Mutating a nanobody against an actinomycete RNA ligase domain protein

A proline sits in a short loop between two strands of the target, an RNA ligase domain-containing protein from Actinomycetes. Around it lie acidic residues, histidines and a nonpolar patch of methionine and tryptophan. The binder was a 125-residue nanobody, numbered here sequentially along its chain, as is the target. All structures and outcomes came from computer prediction, and none was measured in an assay.

Target sequence: MQKIPTVFVRDFDNNPAPVLPKVTPGCEWVLTGEGQATRKYDGTCVMLDEAGKWWARREVKPRKPEPPNYIALSVDTETGKTIGWEPIGQSSFAKFHAEALQAAGSSEWTAGTFELIGPKVNGNPEGGDVHRLVEHAAAQHVSVPELTFEGIGSTVLALAAVDGCEGIVWHHPDGRMAKIKARDFPKT

Starting nanobody: QVQLVESGGGSVQAGGSLRLSCAASGTISSINRMGWFRQAPGKEREGVAALYLSDGSTYYADSVKGRFTVSLDNAKNTVYLQMNSLKPEDTALYYCAASRSNGYNLFEPLLFAYWGQGTQVTVSA

The predicted pose of the binder on its target:
């Protein structure tokens, strides 16, 4: 299963491993304000295009061949990974996506990007009993007044205390994503 | 239903500047995002700069950040791309595009319903 990076480097000398005040290589764009912050829904990204076709986000490791029918979007210069789209039918998430569509019934979907969440996706961190699609454009925006380690930390901890928000996800226009959870920060 | 007409392309020497225009007409009230894409010979179409019409927020590809500026003239329904410090690598056919989507992936061509015909930008060494 593909994972989005955490904005700050983890201190793996501890368990659980908290973040350190050092940006993860390839996540600098978060601190320069290039992303849009939303409430974290922890799943996998899918896209409905303007022709009505569904795509799954797919990362390709350096020096690995691209899967068939792949559309490359960008290359992360720090990791060498390619980010792009593959048709949903060839994705390991195809069945769970189909279940999410069926559970929604006759809902009319608008072209855009979605988070696919549910029992079989990334260990079901959202805790739901069904697969479903959450439209990214409808996801609750999060204001982060200060894009620093301390400012992001204060924001995510406050959101967790007020309404139980697990974390924040940043979305870059080129398809890059980065995340932070309230529990990633050291306890006081 | 939406027509997009680009203009302002041409040839310049490296270090020069150009300003592209994209005039929008038709049922433009349905448009939430507008942007600029480019395609060099033998390459895939790539996003360059984009904005949300609702709040005017702007976004840029890493390769053009600091050199290009996208802006909107609401009175003329026209989006501009000011291109400064042009490099030979900026040589491409530049397309204006419009999307009905409110999503965050502004550089995904598959999310754009409306496209202009393109205007050529050529930057010589």
């Amino acid at each position: 299963m593909q994972k989005i990076p955490t904005v700050f480097v983890r201190d793996f000398d501890n368990n659980p491993a908290p973040v350190l005040p050092k940006v993860t290589p390839g996540c600098e764009w978060v601190l320069t304000g290039e992303g849009q912050a939303t409430r974290k829904y922890d799943g996998t990204c899918v896209m409905l295009d303007e022709a009505g076709k569904w795509w799954a986000r797919r990362e390709v490791k350096p020096r690995k061949p691209e899967p068939p029918n792949y559309i490359a979007l960008s290359v992360d210069t720090e990791t060498g990974k390619t980010i792009g789209w593959e048709p949903i039918g060839q994705s390991s998430f195809a069945k769970f996506h189909a279940e999410a569509l069926q559970a929604a019934g006759s809902s009319e979907w608008t072209a855009g990007t979605f988070e696919l969440i549910g029992p079989k996706v990334n260990g079901n961190p959202e805790g739901g009993d069904v697969h479903r699609l959450v439209e990214h454009a409808a996801a609750q925006h999060v204001s982060v007044p200060e894009l620093t380690f301390e400012g992001i930390g204060s924001t995510v901890l406050a959101l967790a205390a007020v309404d139980g928000c697990e974390g924040i996800v940043w979305h870059h226009p080129d398809g890059r994503m980065a995340k932070i959870k309230a529990r990633d920060f050291p306890k006081t | 239903q939406v027509q997009l007409v680009e203009s302002g392309g041409g040839s310049v020497q490296a270090g020069g500047s150009l300003r592209l225009s994209c005039a929008a007409s038709g049922t433009i009230s349905s448009i939430n995002r507008m942007g600029w894409f480019r395609q060099a010979p033998g390459k895939e179409r790539e996003g360059v700069a984009a904005l949300y019409l609702s709040d005017g927020s702007t976004y840029y590809a890493d390769s053009v950040k600091g050199r290009f500026t996208v802006s909107l003239d609401n009175a003329k329904n026209t989006v501009y791309l000011q291109m400064n410090s042009l490099k030979p690598e900026d040589t491409a056919l530049y397309y204006c595009a419009a999307s009905r989507s409110n999503g965050y992936n502004l550089f995904e061509p598959l999310l754009f319903a409306y496209w202009g015909q393109g205007t050529q930008v050529t930057v010589s060494a």

At the start, the nanobody's L106 and F107, in CDR3, made backbone hydrogen bonds with that proline, P173. Its E108, L110 and L111 gathered around the target's M47, while its D62, K65 and R100 formed salt bridges with the target's R176, E34 and E50, respectively. Each round mutated the reference, meaning the best nanobody so far, and was judged against it.

Round 1 tested Y104P, in CDR3, which was predicted to strengthen binding. The tyrosine had rested against the target's Q36, T38, H136 and H171 and hydrogen-bonded to H141. Proline kept only H136 and H171. Elsewhere, the nanobody's N105 gained a hydrogen bond to the target's T113, and S101 lost one to the backbone of A111. Proline restricts the backbone, so a better-shaped loop may have outweighed the lost contacts. Y104P was carried forward.

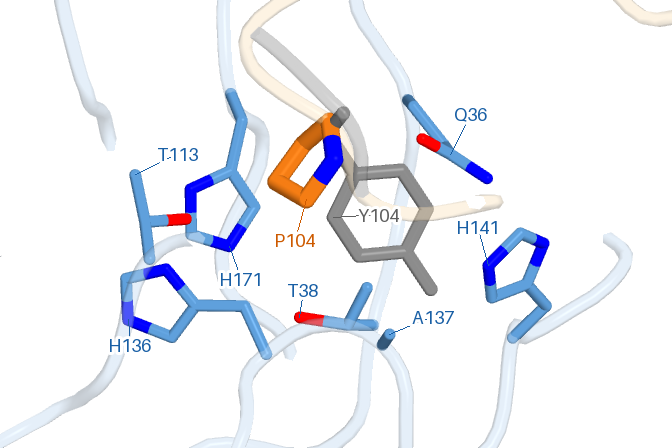
Y104P near the target's Q36, H136, H141 and H171, with the old side chain gray, the new one orange and target residues blue. In every panel, a dashed line is a polar contact in that particular model; the text follows the consensus of the predictions, so the two can differ.

In round 2, Y59L in CDR2 and N102L in CDR3 sent computed binding sharply down. Y59 had lain across the target's E34, G35 and P173, whereas N102 only grazed A137 and H141. The model could not place the variant reliably, leaving no new contacts to read. Leucine may cover that surface less well than a flat ring, but either mutation could have been responsible.

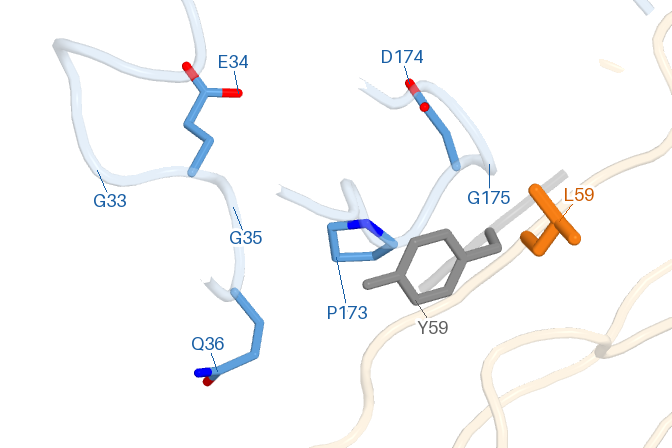
Y59L beside the target's E34, G35, Q36 and P173.

Round 3 combined F107E, L110I and A113V, all in CDR3, and was predicted to weaken binding greatly. No trustworthy arrangement emerged. F107 had touched the target's P173 and D174, L110 its M47 and W55, and A113 its E50. A glutamate near D174 might be repelled, although the three effects could not be separated.

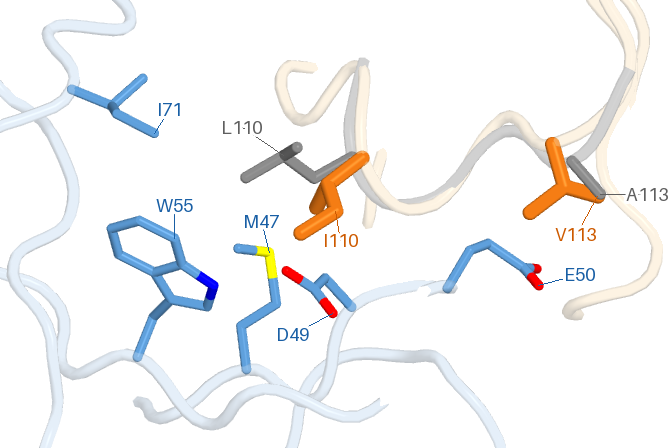
L110I and A113V laid onto the reference pose, with the target's M47, D49, E50 and W55.

With N102G, G103T and L110P in round 4, computed binding fell steeply and the nanobody's position became uncertain. N102 and G103 had only brushed the target's surface around A137, but L110 had a backbone hydrogen bond with E50 as well as its nonpolar contacts. Proline has no amide hydrogen to donate, which makes L110P a plausible, though unproven, cause.

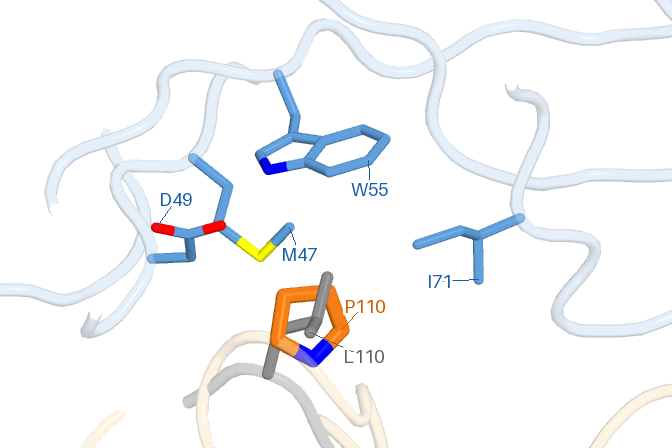
L110P near the target's M47, D49, W55 and I71.

Round 5 made the single mutation F107K, and predicted binding weakened severely, with no dependable model of the complex. A lysine might seem a natural partner for the target's D174. However, the phenylalanine had also lain against P173, and aromatic rings pair well with proline rings. That fit, perhaps supporting the backbone hydrogen bond, apparently mattered more than an opposite charge.

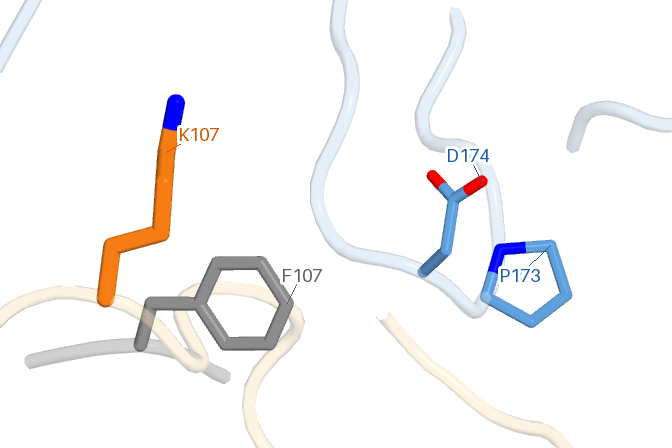
F107K next to the target's P173 and D174.

For N105I, the CDR3 mutation of round 6, computed binding went up. Asparagine had touched and hydrogen-bonded to the target's T113. Isoleucine gave up the bond but kept the contact and reached W85 and G175, while the nanobody's Y59 lost touch with G35. A nonpolar side chain probably suited the surroundings of the tryptophan better. N105I joined the reference.

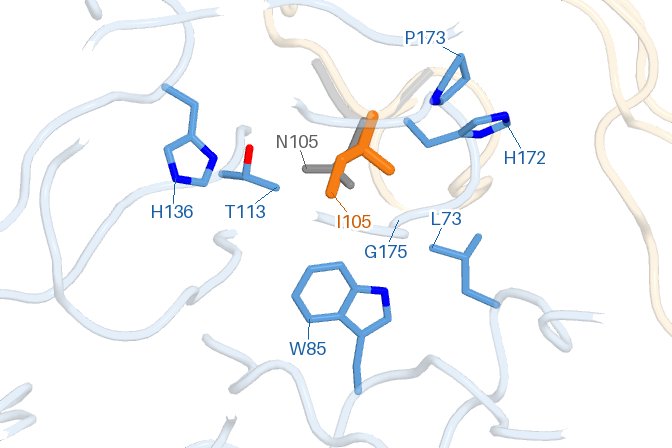
N105I among the target's L73, W85, T113 and G175.

Round 7 introduced L111P, also in CDR3, which was predicted to weaken binding drastically. The leucine had nestled against the target's M47, A111 and G112, and the variant could not be positioned with confidence. Proline probably both shortened the reach to this patch and imposed an unsuitable backbone shape.

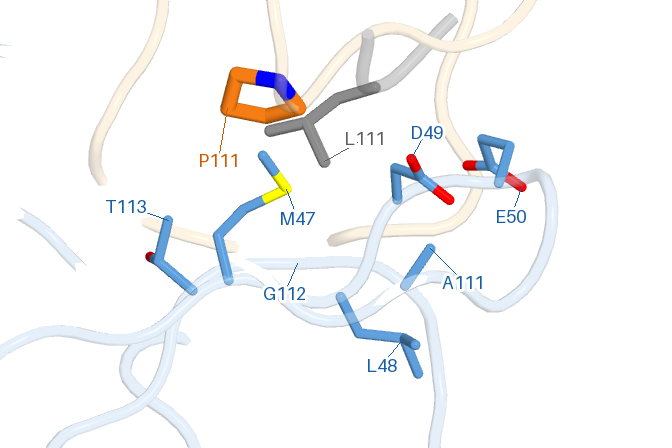
L111P by the target's M47, A111 and G112.

S101P and N102D, paired in round 8, brought a large drop in computed binding. In the reference, S101 had only skimmed the target's A111 and G112, and N102 its A137. Such light contacts do not explain why the variant found no reliable placement. A constrained backbone or a new charge on an already acidic target might have been at fault.

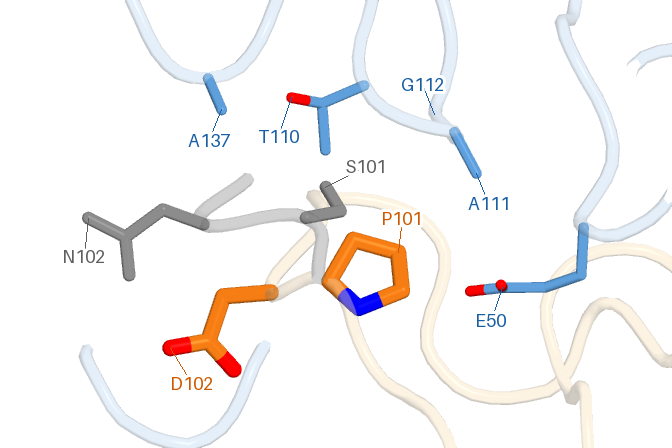
S101P and N102D near the target's A111, G112 and A137.

Round 9 tried S101Y alone, and predicted binding was again far weaker, with the complex left unresolved. The serine had sat at the edge of contact with the target's A111 and G112. A tyrosine ring may simply have been too large for the space between the loop and those small residues.

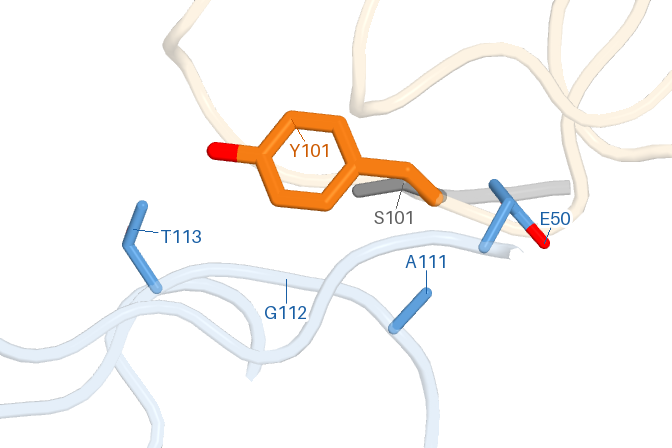
S101Y beside the target's E50, A111 and G112.

In round 10, S101V and F112Y, both in CDR3, were predicted to strengthen binding. Valine turned the serine's glancing touch into steady contact with the target's A111 and G112. Position 112 only brushed the target's E50 with either ring. The contacts point toward valine, which could fill a small gap without tyrosine's bulk or proline's constraint, but neither mutation was tested alone. Both were kept.

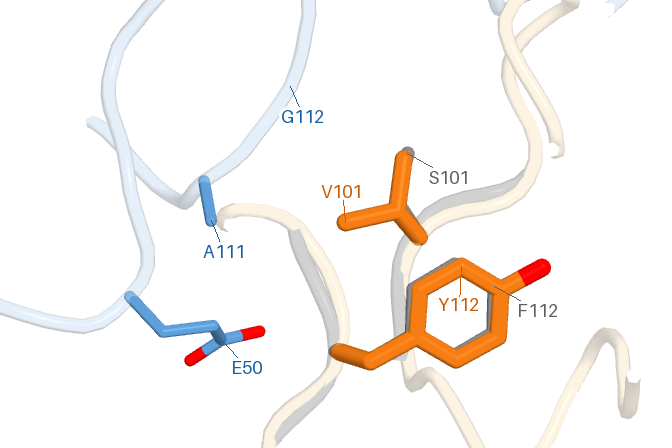
S101V and F112Y with the target's E50, A111 and G112.

Round 11 brought together N32Y and R33A in CDR1 and Y52I in CDR2, and computed binding rose. Position 32 went from no steady contact to a light touch on the target's Q36 and H141, and position 33 had no stable contact before or after. Y52 had leaned on and hydrogen-bonded to Q36, which isoleucine hardly reached.

CDR3 contacts changed too. N102 gained contact with the target's A138 and a hydrogen bond to its backbone, P104 met Q36, and I105 lost W85. The mutations may have acted indirectly, by letting CDR3 settle differently. None could be credited alone, and all three entered the reference.

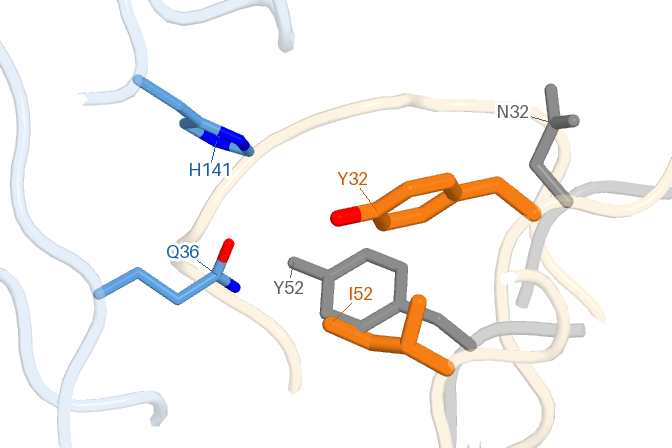
Y52I and N32Y near the target's Q36 and H141.

The CDR3 mutation L106I, in round 12, was predicted to weaken binding substantially. Like leucine, isoleucine lay against the target's P173 and kept the backbone hydrogen bond, and the nanobody's I105 and E108 even gained packing with W85. However, Y59 lost its contacts with the target's E34, G35 and Q36. Isoleucine branches closer to the backbone, and that change of shape may have disturbed the seating of CDR2.

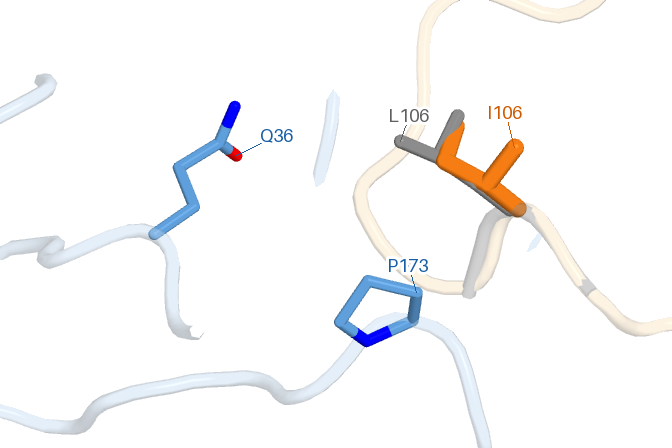
L106I beside the target's Q36 and P173.

Round 13 tested Y59N, N102Q and F107S, for which computed binding went far down and no credible placement was found. The variant lacked the Y59 ring over the target's E34, G35, Q36 and P173, and the F107 ring against P173 and D174. It also lengthened the side chain at 102, where asparagine had bonded to A138. Any of these could have contributed.

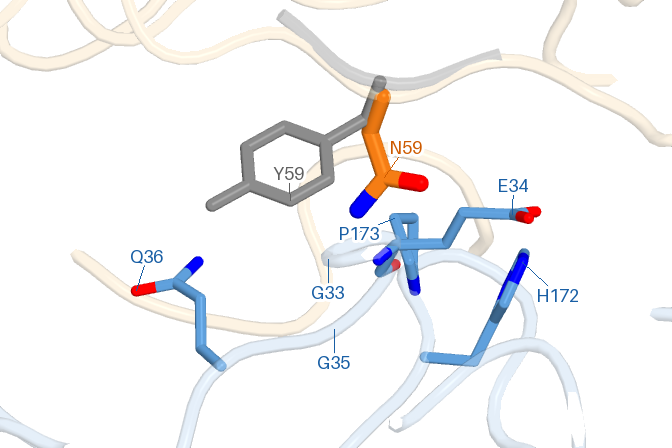
Y59N laid onto the reference pose, with the target's E34, G35, Q36 and P173.

Y59T by itself, in round 14, lowered predicted binding by a wide margin. Threonine kept the target's P173 but no longer reached E34, G35 or Q36. The nanobody's K65 also stopped resting against E34, and N102 lost its contact and hydrogen bond with A138. The broad ring seems to steady this side of the interface, which would fit the variants carrying leucine or asparagine here.

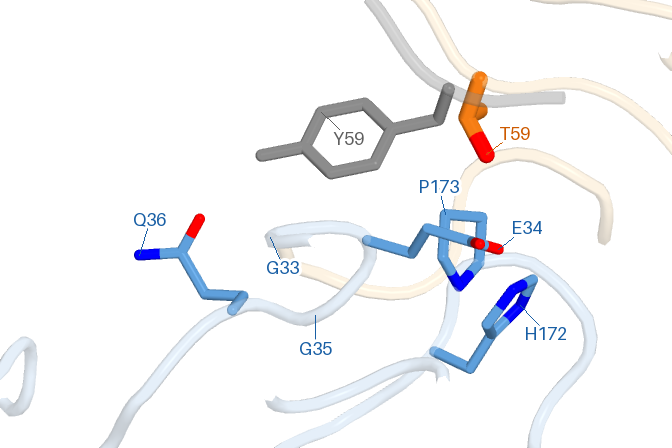
Y59T near the target's E34, G35, Q36 and P173.

Round 15 returned to L110I, now alone, and computed binding dropped heavily. Isoleucine still touched the target's M47 and picked up D49 and I71, but lost W55 and the backbone hydrogen bond with E50. The nanobody's E108 traded M47 for L73, and L111 lost G112. Leucine's shape probably allowed side chain and backbone to engage together, which isoleucine could not despite its equal size.

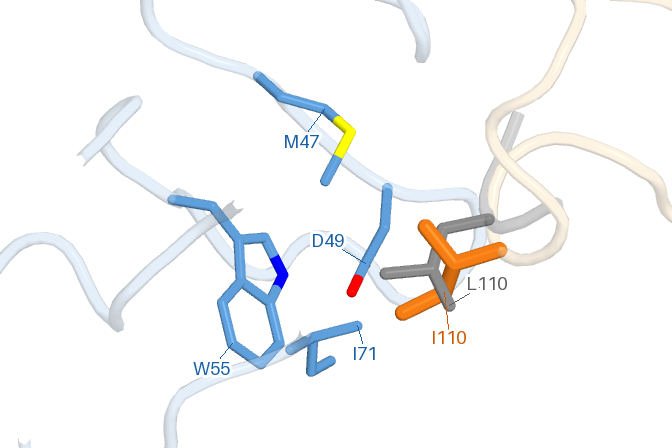
L110I among the target's M47, D49, W55 and I71.

In round 16, Y32Q, I105L and L111M were predicted to weaken binding considerably. Glutamine lost the tyrosine's faint contacts. Leucine at 105 sat against the target's W85 and T113, where isoleucine had by then made only light contact, and methionine kept the partners of L111 while adding D49. The nanobody's G103 gained a backbone hydrogen bond to the target's Q36, but N102 lost A138 and L106 lost its backbone bond with P173. Those losses may have outweighed the gains, though no single mutation could be blamed.

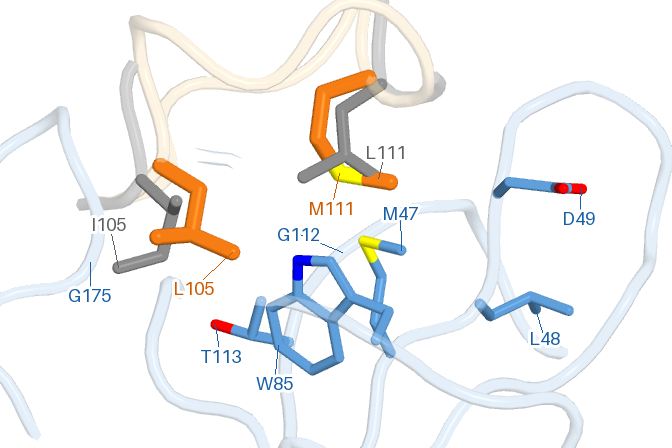
L111M and I105L with the target's M47, D49, W85 and T113.

Round 17 paired L106A with F107L, and computed binding plunged. Both original residues had lain against the target's P173 and bonded to its backbone, and the variant had no reliable position. Although the replacements were nonpolar, together they probably offered too little surface to hold the loop there.

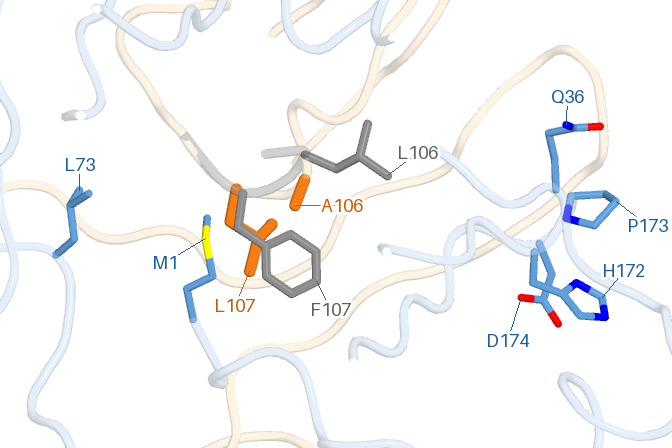
F107L and L106A around the target's P173 and D174.

L106E and F107V, in round 18, were also predicted to weaken binding greatly, and again the complex could not be modelled with confidence. The pair removed the leucine and the aromatic ring from the target's P173 and introduced an acid near D174. Lost packing, charge repulsion or both could account for the result.

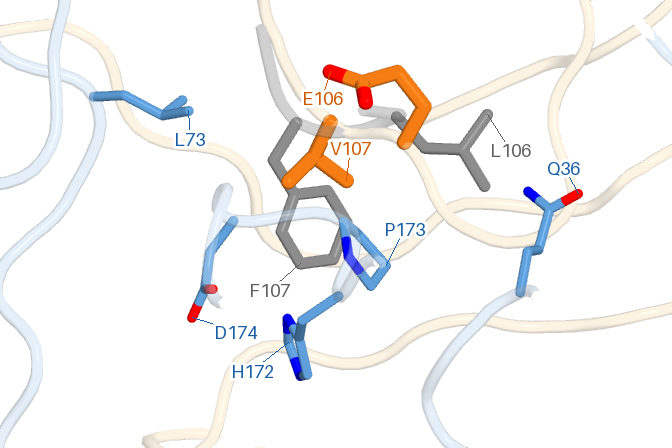
L106E and F107V laid onto the reference pose, with the target's Q36, P173 and D174.

The best design overall was the reference from round 11, carrying N32Y, R33A, Y52I, S101V, Y104P, N105I and F112Y. Its predicted binding was far stronger than that of the starting nanobody, and its interface was modelled with confidence.

Final nanobody: QVQLVESGGGSVQAGGSLRLSCAASGTISSIYAMGWFRQAPGKEREGVAALILSDGSTYYADSVKGRFTVSLDNAKNTVYLQMNSLKPEDTALYYCAASRVNGPILFEPLLYAYWGQGTQVTVSA

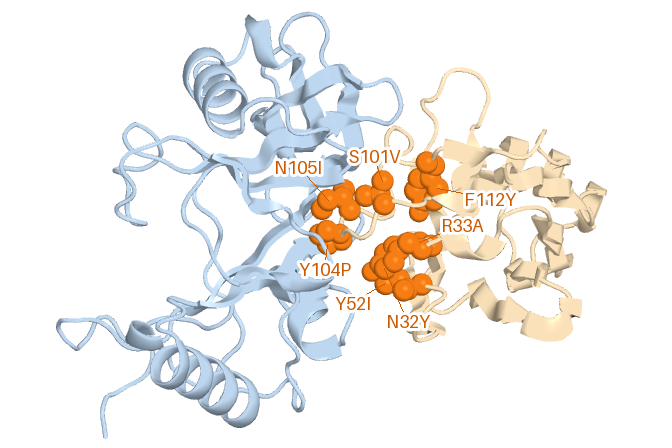
The final complex, with the target pale blue, the nanobody pale orange and the side chains that differ from the start as orange spheres.

The predictions favor a binder that surrounds the target's P173, with leucine at 106 and phenylalanine at 107 making backbone hydrogen bonds to it, and tyrosine at 59 extending from it across E34 to Q36. They also favor leucines at 110 and 111 on the target's M47, the first reaching W55 and the backbone of E50, the second A111 and G112. The binder's salt bridges from D62, K65 and R100, and the hydrogen bond from E108 to the target's W85, were present at both start and finish but were never tested by mutation.

Around this core, the predictions favor proline at 104 by the target's histidines and isoleucine at 105. With less certainty, since neither was tested alone, they favor a small nonpolar valine at 101 and an asparagine at 102 that can bond to the target's A138. They argue against a smaller side chain at 59, a charge at 107, a bulky ring at 101 and proline at 111. Even isoleucine in place of leucine is best avoided at 106 and 110, where the modelled interface appears to need a particular shape as well as nonpolar surface.